# Side-chain swaps in a minibinder against a cyclase family protein

The target is a cyclase family protein from Actinomycetes.

Target sequence: MDRTADLPAVVVRVTGTGQRGIDAGVLAALQVRGAAVLLHTGDDARFGSPAYAEGAHFLTRAAASWLVSQEAALLGIDAVNIDDIADAERPAHSLLLGAGIPVVEHLTGLGQLPLSGARFTAVPLRIEGLGTIPVRAFARLPG

Starting binder: QNKYYFVAKKDKKTGKWRAYITKDPNFPLGDDDLKLPWDPTPRTYEIDGDTIIELPGIIYLKNHPPVEIQ

Co-folded model of the target and the binder:
């Protein structure tokens, strides 16, 4: 089922790290089955400037493959791209989208979410032939 | 508050789409193109006793060339 509404949100905080690649080891202890896995990098603070893309965080091929194997429902990142922009193969996009796992880029506000307990929704308009579109995602915080 | 636009341009010859984020309200549009306002500002709401955080983003449902920031 391609559900993108009312998903358990798992926030992965990698703010302040020097490692651009978010690898499988960072994710391995998390329970991600059926979850919106939200990568909180802090790169969104630089949105609107050239620095937004410079040194940007990304999800490695191994991490993307692991998330597919664990049946994550959605991947989000507060950065310019889920892949390294220098990698023309775009392995994270290819693996995740090929498995039917939507990817949300350019997120903002992930610092306002707890590591777990929030419920995440991103329901886009669907336009024939167009594979990407803005979404007003929202998260309901735990009570 | 930053105002941006998401623009999807359809190549007339191939039918393939290219997507952009731009601050230019006059970004050129052809007949089949789409322009949507986009504001990256997150917002907080109280709805029926729940706290809701709005988190703007750009979603991919299938593989697509990167959204180009202009």
């Amino acid at each position: 089922m391609d559900r993108t509404a009312d998903l358990p949100a798992v926030v992965v905080r990698v703010t302040g790290t020097g490692q651009r690649g978010i690898d499988a080891g960072v994710l391995a202890a998390l329970q991600v089955r059926g979850a919106a896995v939200l990568l909180h990098t802090g790169d969104d603070a630089r949105f609107g400037s050239p620095a937004y893309a410079e040194g940007a965080h990304f999800l490695t091929r191994a991490a993307a493959s692991w998330l597919v194997s664990q049946e994550a429902a959605l991947l989000g990142i507060d950065a310019v791209n889920i892949d390294d922009i220098a990698d023309a193969e775009r392995p994270a996009h290819s693996l995740l989208l090929g498995a039917g796992i939507p990817v949300v880029e350019h997120l903002t506000g992930l610092g306002q979410l707890p590591l777990s307990g929030a419920r995440f929704t991103a329901v886009p308009l669907r336009i024939e032939g167009l594979g990407t579109i803005p979404v007003r995602a929202f998260a309901r915080l735990p009570g | 508050q930053n105002k941006y636009y998401f623009v999807a341009k359809k190549d007339k010859k191939t039918g393939k789409w290219r997507a952009y984020i731009t601050k230019d309200p006059n970004f050129p549009l052809g007949d089949d193109d789409l322009k949507l306002p986009w504001d990256p500002t997150p917002r907080t709401y109280e709805i029926d006793g729940d706290t809701i955080i709005e988190l703007p983003g750009i979603i991919y449902l299938k593989n697509h060339p990167p959204v180009e920031i202009q």

All structures and binding effects described here are predicted by computation, and none has been measured.

1. The first mutant carries I59E. Binder I59 lies on a strand among target P102, V104, P124, I133 and V135. For predicted binding, the swap is highly detrimental. No reliable bound arrangement emerges, probably because this nonpolar pocket cannot compensate for burying a charge. The starting design remains the incumbent, the best so far and the basis for the next mutant.

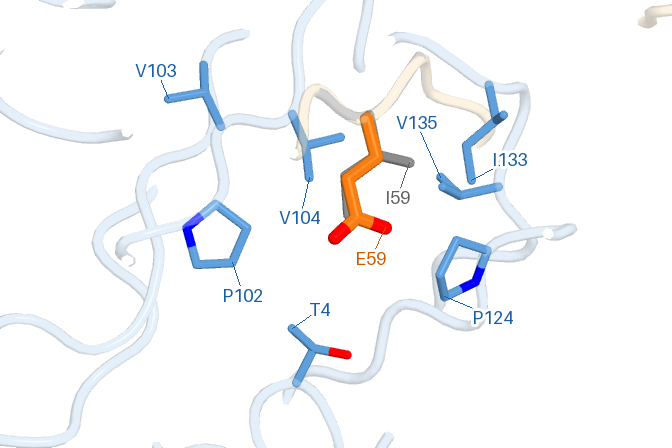
I59E near target P102, V104, I133 and V135, with the old side chain gray, the new one orange and target residues blue. Only one of the repeated predictions is pictured each time, with dashes for its possible hydrogen bonds; only those that persist from model to model count as bonds in the text.

2. E54D shortens a strand residue that lies against target R136 and forms a salt bridge with it. Under this swap, modelled binding is much worse. Aspartate keeps the bridge but not the packing. Glutamate's reach may matter, though the contacts hardly explain so large a loss.

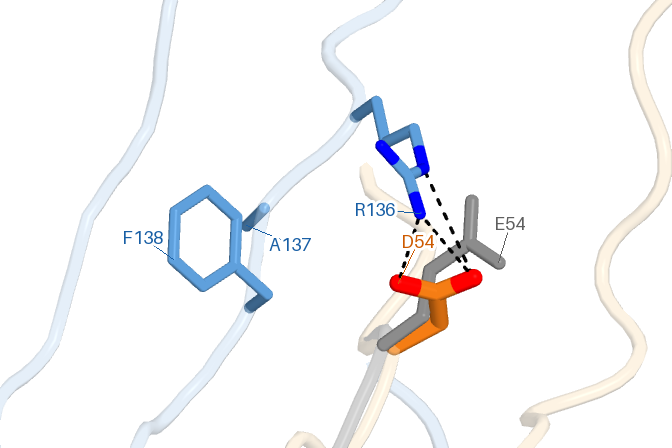
E54D beside target R136, A137 and F138.

3. G57W, I59L and P66D come together. Binder G57 pairs its backbone with target V135, I59 fills the nonpolar pocket, and loop residue P66 touches target R90. In this mutant, the predicted interaction is greatly weakened. The binder cannot be placed with confidence. Tryptophan may crowd the paired strands, but no swap is isolated.

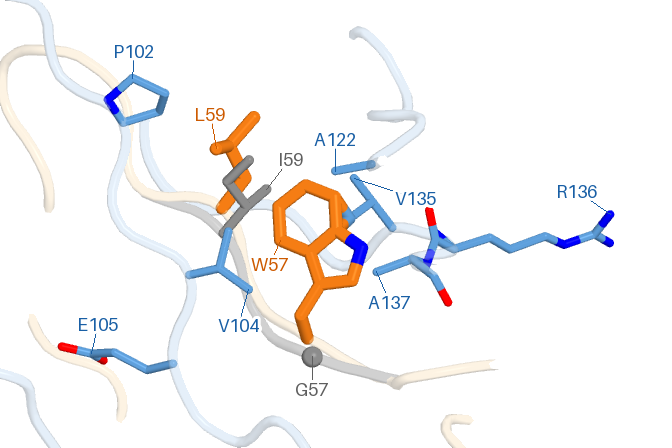
I59L and G57W among target V104, E105, V135 and R136.

4. L55Q and L61R replace two leucines. Strand residue L55 contacts target G109, L110, F120, A137 and F138, while loop residue L61 meets target P124. For computed binding, the pair is very harmful. Both keep their backbone hydrogen bonds, but of their packing only that with target A137 survives. Polar side chains probably cover these surfaces poorly.

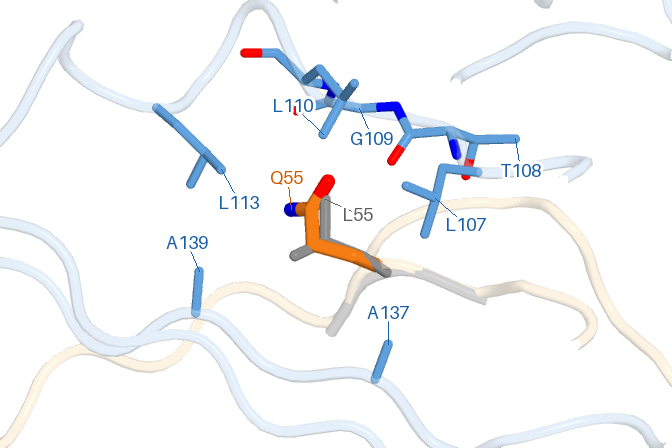
L55Q near target G109, L110, L113 and A137.

5. W17Q, I59F and I69S alter the pocket isoleucine, a strand tryptophan touching target G129 and L130, and a loop isoleucine touching target Y52 and H106. Under these swaps, predicted binding is far worse. No dependable complex results. Phenylalanine may overfill the pocket, while the other swaps remove nonpolar surface.

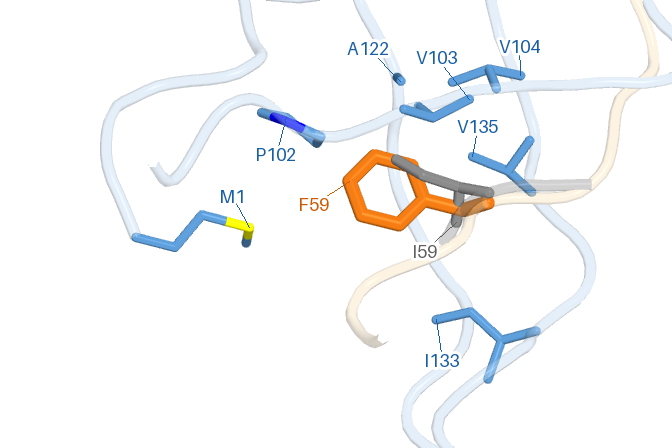
I59F among target P102, V104, I133 and V135.

6. I58Y and K62W introduce aromatic rings. Binder I58 rests against target H106 and P134, and loop residue K62 against target G131. In this mutant, the modelled interaction is much weaker. The binding geometry becomes uncertain, so crowding by either ring is only a conjecture.

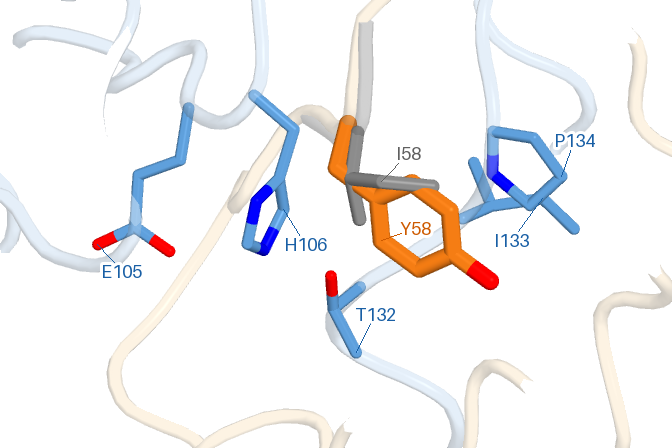
I58Y beside target E105, H106 and P134.

7. T51Y accompanies L61N. Strand residue T51 touches and pairs backbones with target L141, and binder L61 touches target P124. For predicted binding, the combination is strongly detrimental. Tyrosine preserves the threonine's contacts, whereas asparagine loses target P124. This suggests, without isolating it, a cost to removing the leucine.

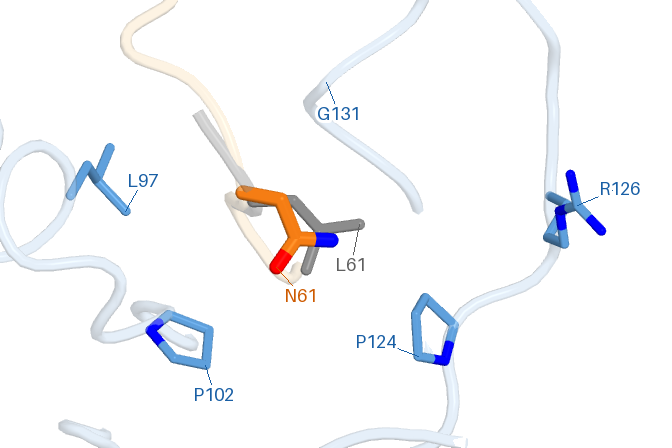
L61N near target P102, P124 and G131.

8. L36I and Y60N change two strands. Binder L36 touches target I133 and P134, while Y60 lies against target H93, L97, E105 and T132. For computed binding, the pair is beneficial, and this mutant becomes the incumbent. Isoleucine retains only target P134, but asparagine adds hydrogen bonds to target E105, T132 and the V103 backbone. A compact amide plausibly suits these polar partners, although the two swaps are not separated.

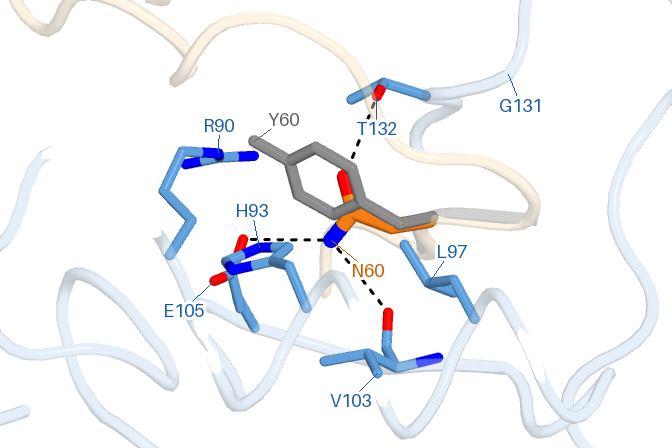
Y60N among target L97, V103, E105 and T132.

9. F6I, I52Y and P56V all fall on strands. Binder F6 touches target T132 and P134, I52 touches target F138 and R140, and P56 pairs backbones with target T108. Under these swaps, modelled binding is much worse. Binder I6 loses target T132, and Y52 keeps both neighbours. Binder V56 now pairs with target A137, while L55 takes over target T108, suggesting that proline helps set the local backbone geometry.

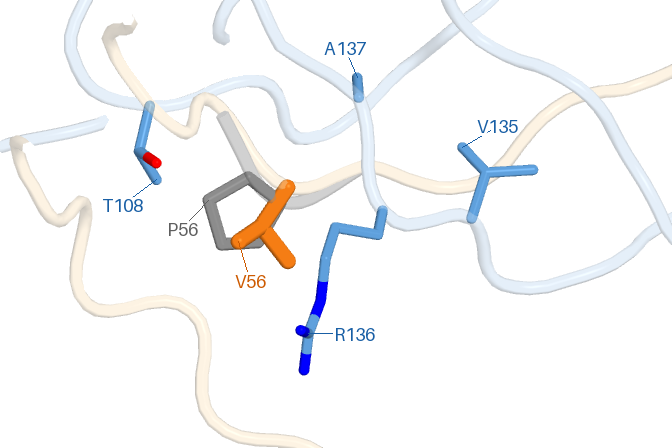
P56V near target T108, R136 and A137.

10. A8I joins E54H. Strand residue A8 touches target L130, while binder E54 contacts target F138 and forms the salt bridge to R136. In this mutant, the predicted interaction is sharply weakened. Isoleucine still meets target L130, and histidine touches R136 without a salt bridge. Losing the negative charge is a likely contributor.

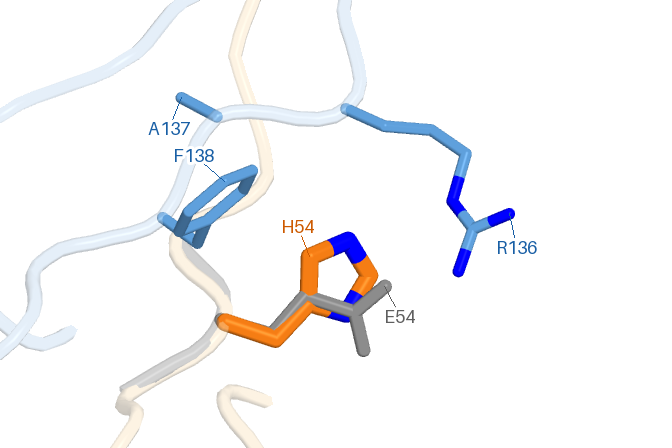
E54H beside target R136 and F138.

11. G49T, H64S and I69F all lie in loops. Binder G49 has no persistent partner, H64 contacts target R90, L130 and T132, and I69 touches target Y52 and H106. For predicted binding, the set is beneficial, and all three swaps enter the incumbent. Threonine gains a backbone hydrogen bond to target G143, serine keeps only the backbone bond to R90, and phenylalanine adds target F47. Longer backbone pairing and aromatic packing may both help.

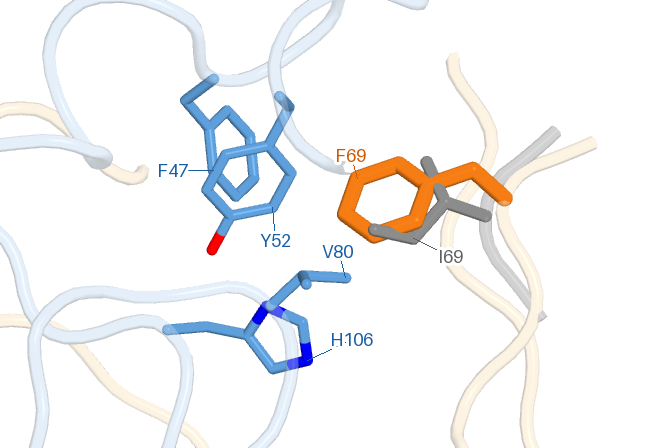
I69F among target F47, Y52 and H106.

12. I59L and N60V replace the pocket isoleucine and the asparagine bonded to target V103, E105 and T132. Under this pair, computed binding is worse. Leucine loses packing with target P102, V104 and I133, and valine retains only backbone pairing with V103. Altered branching and lost hydrogen bonds are both plausible causes.

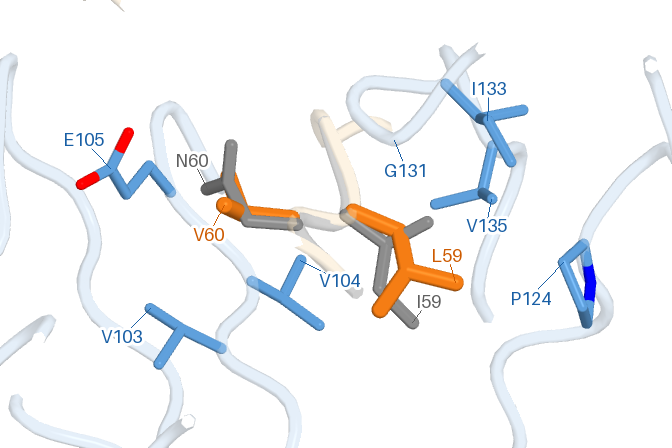
I59L and N60V near target V103, V104, E105 and I133.

13. T41G, L55V and L61K are combined. Loop residue T41 grazes target T108, binder L55 covers the patch around target F120, and L61 now touches target P102. In this mutant, the modelled interaction is greatly weakened. Glycine gains a backbone bond to target T108, and valine touches it too. However, valine loses target L110, F120 and F138, and lysine loses P102. Reduced nonpolar packing probably outweighs the gains.

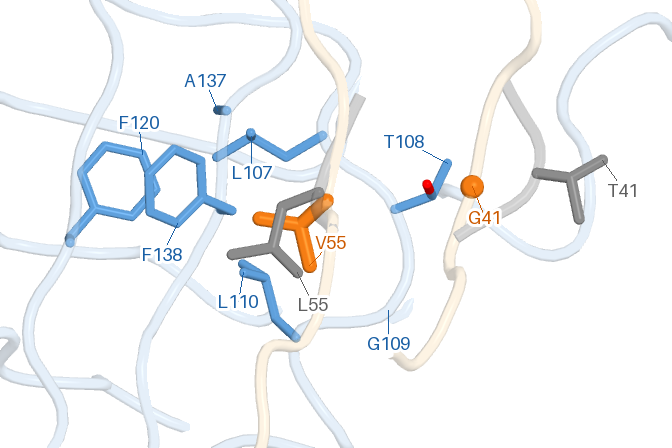
L55V and T41G near target T108, G109, F120 and A137.

14. N63P replaces a loop asparagine that hydrogen-bonds to target R90 and S94 and touches L97. For predicted binding, the swap is beneficial, giving a new incumbent. Proline surrenders both bonds but keeps target L97. Binder S64 gains a backbone bond to target H93, while binder L61 and F6 regain target P124 and I133, respectively. The ring may hold the loop in a favorable shape.

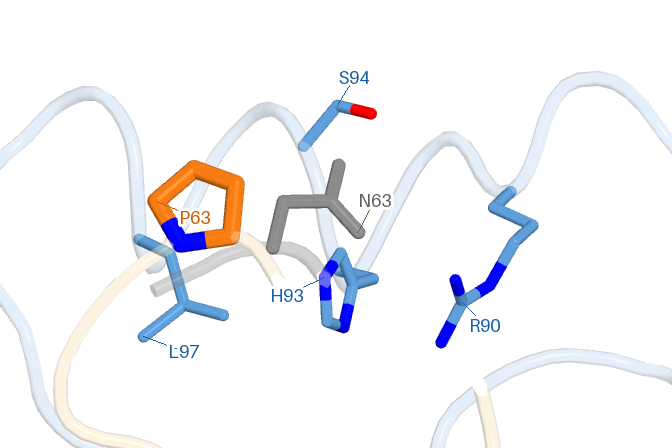
N63P beside target R90, H93, S94 and L97.

15. Y4R changes a tyrosine on the first strand that lies against target F47 and G48. Under this swap, modelled binding is worse. Arginine retains only F47, and binder I36 loses target P134. An aromatic ring probably covers this surface better than a flexible, charged chain.

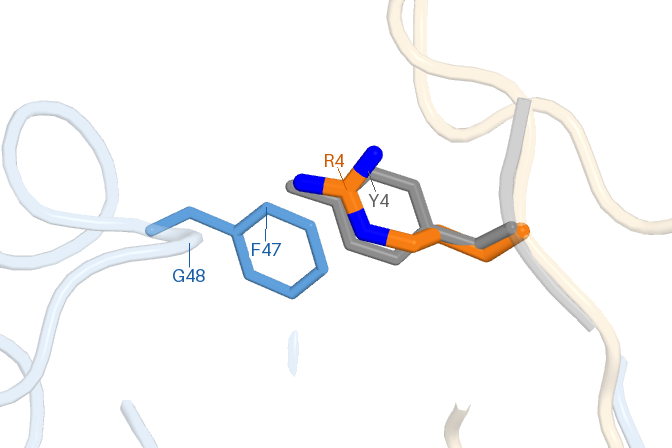
Y4R beside target F47 and G48.

16. W38Y and D39E alter neighbours. Strand residue W38 touches target P134, and loop residue D39 bonds through its backbone to target R136. In this mutant, the predicted interaction is strengthened, and both swaps join the incumbent. Tyrosine touches target F47 as well as P134, while glutamate keeps the backbone bond. The smaller ring may fit better, but its contribution is not isolated.

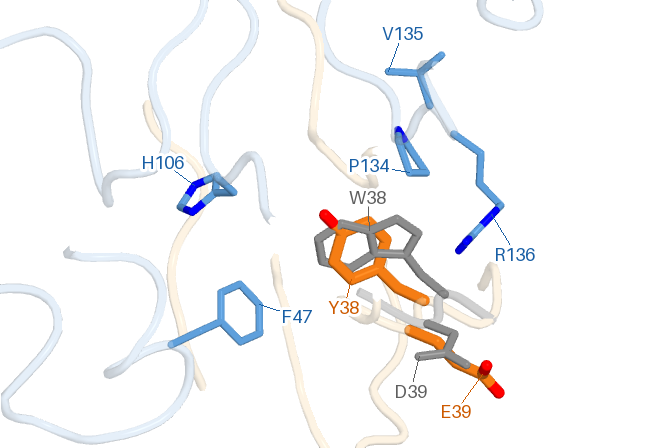
W38Y and D39E near target F47, P134 and R136.

17. F6W, I36M and E54D come together. Binder F6 contacts target T132, I133 and P134, I36 also meets P134, and E54 bridges to target R136. For computed binding, the set is highly detrimental. Tryptophan trades target T132 for L130, and the other two keep their partners, but binder T49 and D50 lose their bonds to target G143 and, for D50, R140. E54D is a suspect, given its large effect alone.

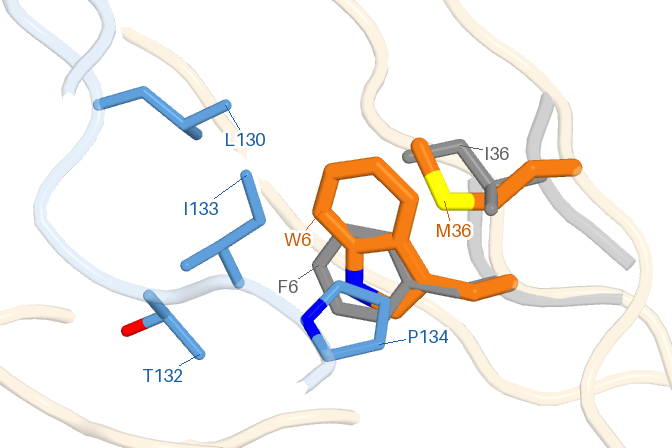
F6W and I36M near target L130, T132, I133 and P134.

18. L55Y accompanies N60H. Binder L55 currently touches target G109, F120 and A137, and N60 bonds to target V103, E105 and T132. For predicted binding, the pair is very harmful. Tyrosine loses target F120 but gains T108, L113, A139 and a bond to the G109 backbone, while histidine keeps the bonds to E105 and T132. These contacts do not explain the loss. Extra bulk may shift the binder, since its F6, W17 and Y38 each lose a contact.

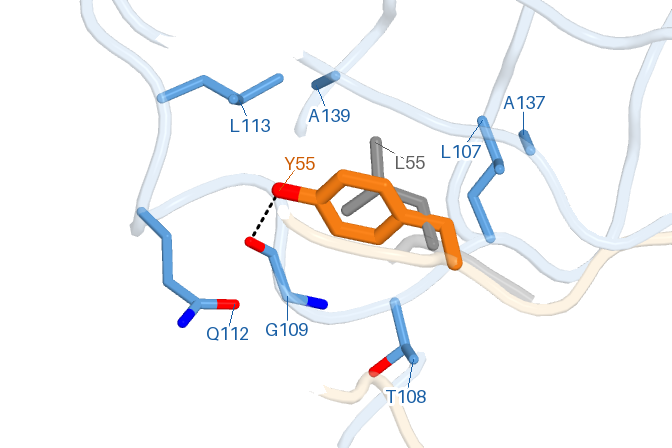
L55Y among target T108, G109, L113 and A139.

19. I58M replaces a strand residue that touches target H106 and pairs backbones with target E105. Under this swap, modelled binding is worse. Both contacts persist and so offer no explanation. The branched isoleucine may support the strand better than flexible methionine.

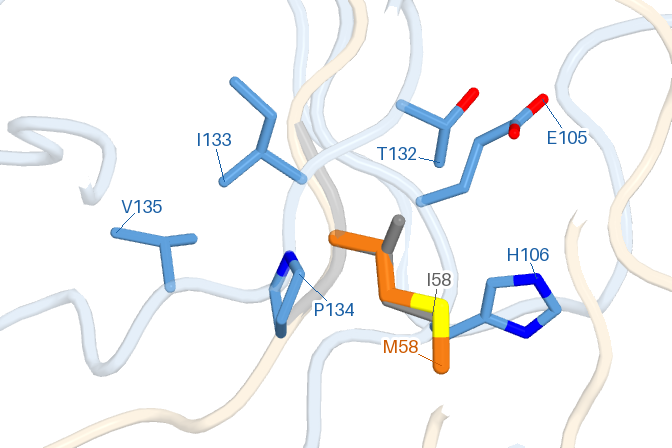
I58M beside target E105, H106 and P134.

The best design overall is mutant 16, which carries L36I, W38Y, D39E, G49T, Y60N, N63P, H64S and I69F. It is predicted to bind far better than the start, with a confidently modelled interface.

Final binder: QNKYYFVAKKDKKTGKWRAYITKDPNFPLGDDDLKIPYEPTPRTYEIDTDTIIELPGIINLKPSPPVEFQ

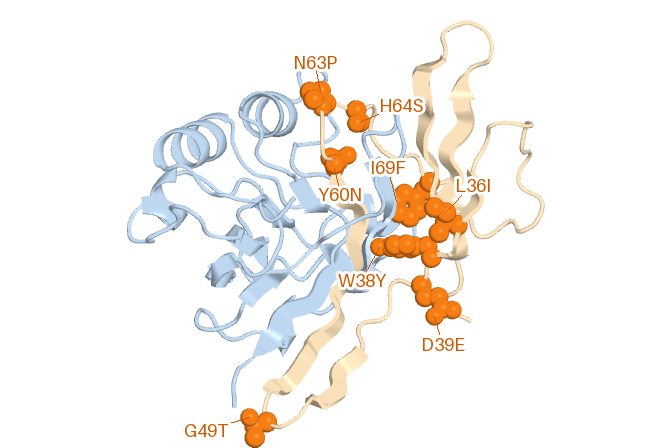
The final complex, with the target pale blue, the binder pale orange and side chains that differ from the start as orange spheres.

The predictions favor a binder whose residues 49 to 61 make an extended run of backbone hydrogen bonds with the target. Along this stretch, single swaps support glutamate at 54 opposite target R136, isoleucine at 58 beside target H106, and a nonpolar residue at 59, where isoleucine fares best. Combined swaps suggest, less firmly, keeping leucine at 55 and 61, proline at 56 and glycine at 57, with a compact asparagine at 60 facing target E105 and T132.

Around this core, the predictions favor proline at binder position 63 and aromatic rings at 4, 38 and 69 near target F47, the last two supported only in combination. They disfavor charge in the pocket at 59, polar replacements for the leucines, a shorter acid at 54, and added bulk from 55 to 59.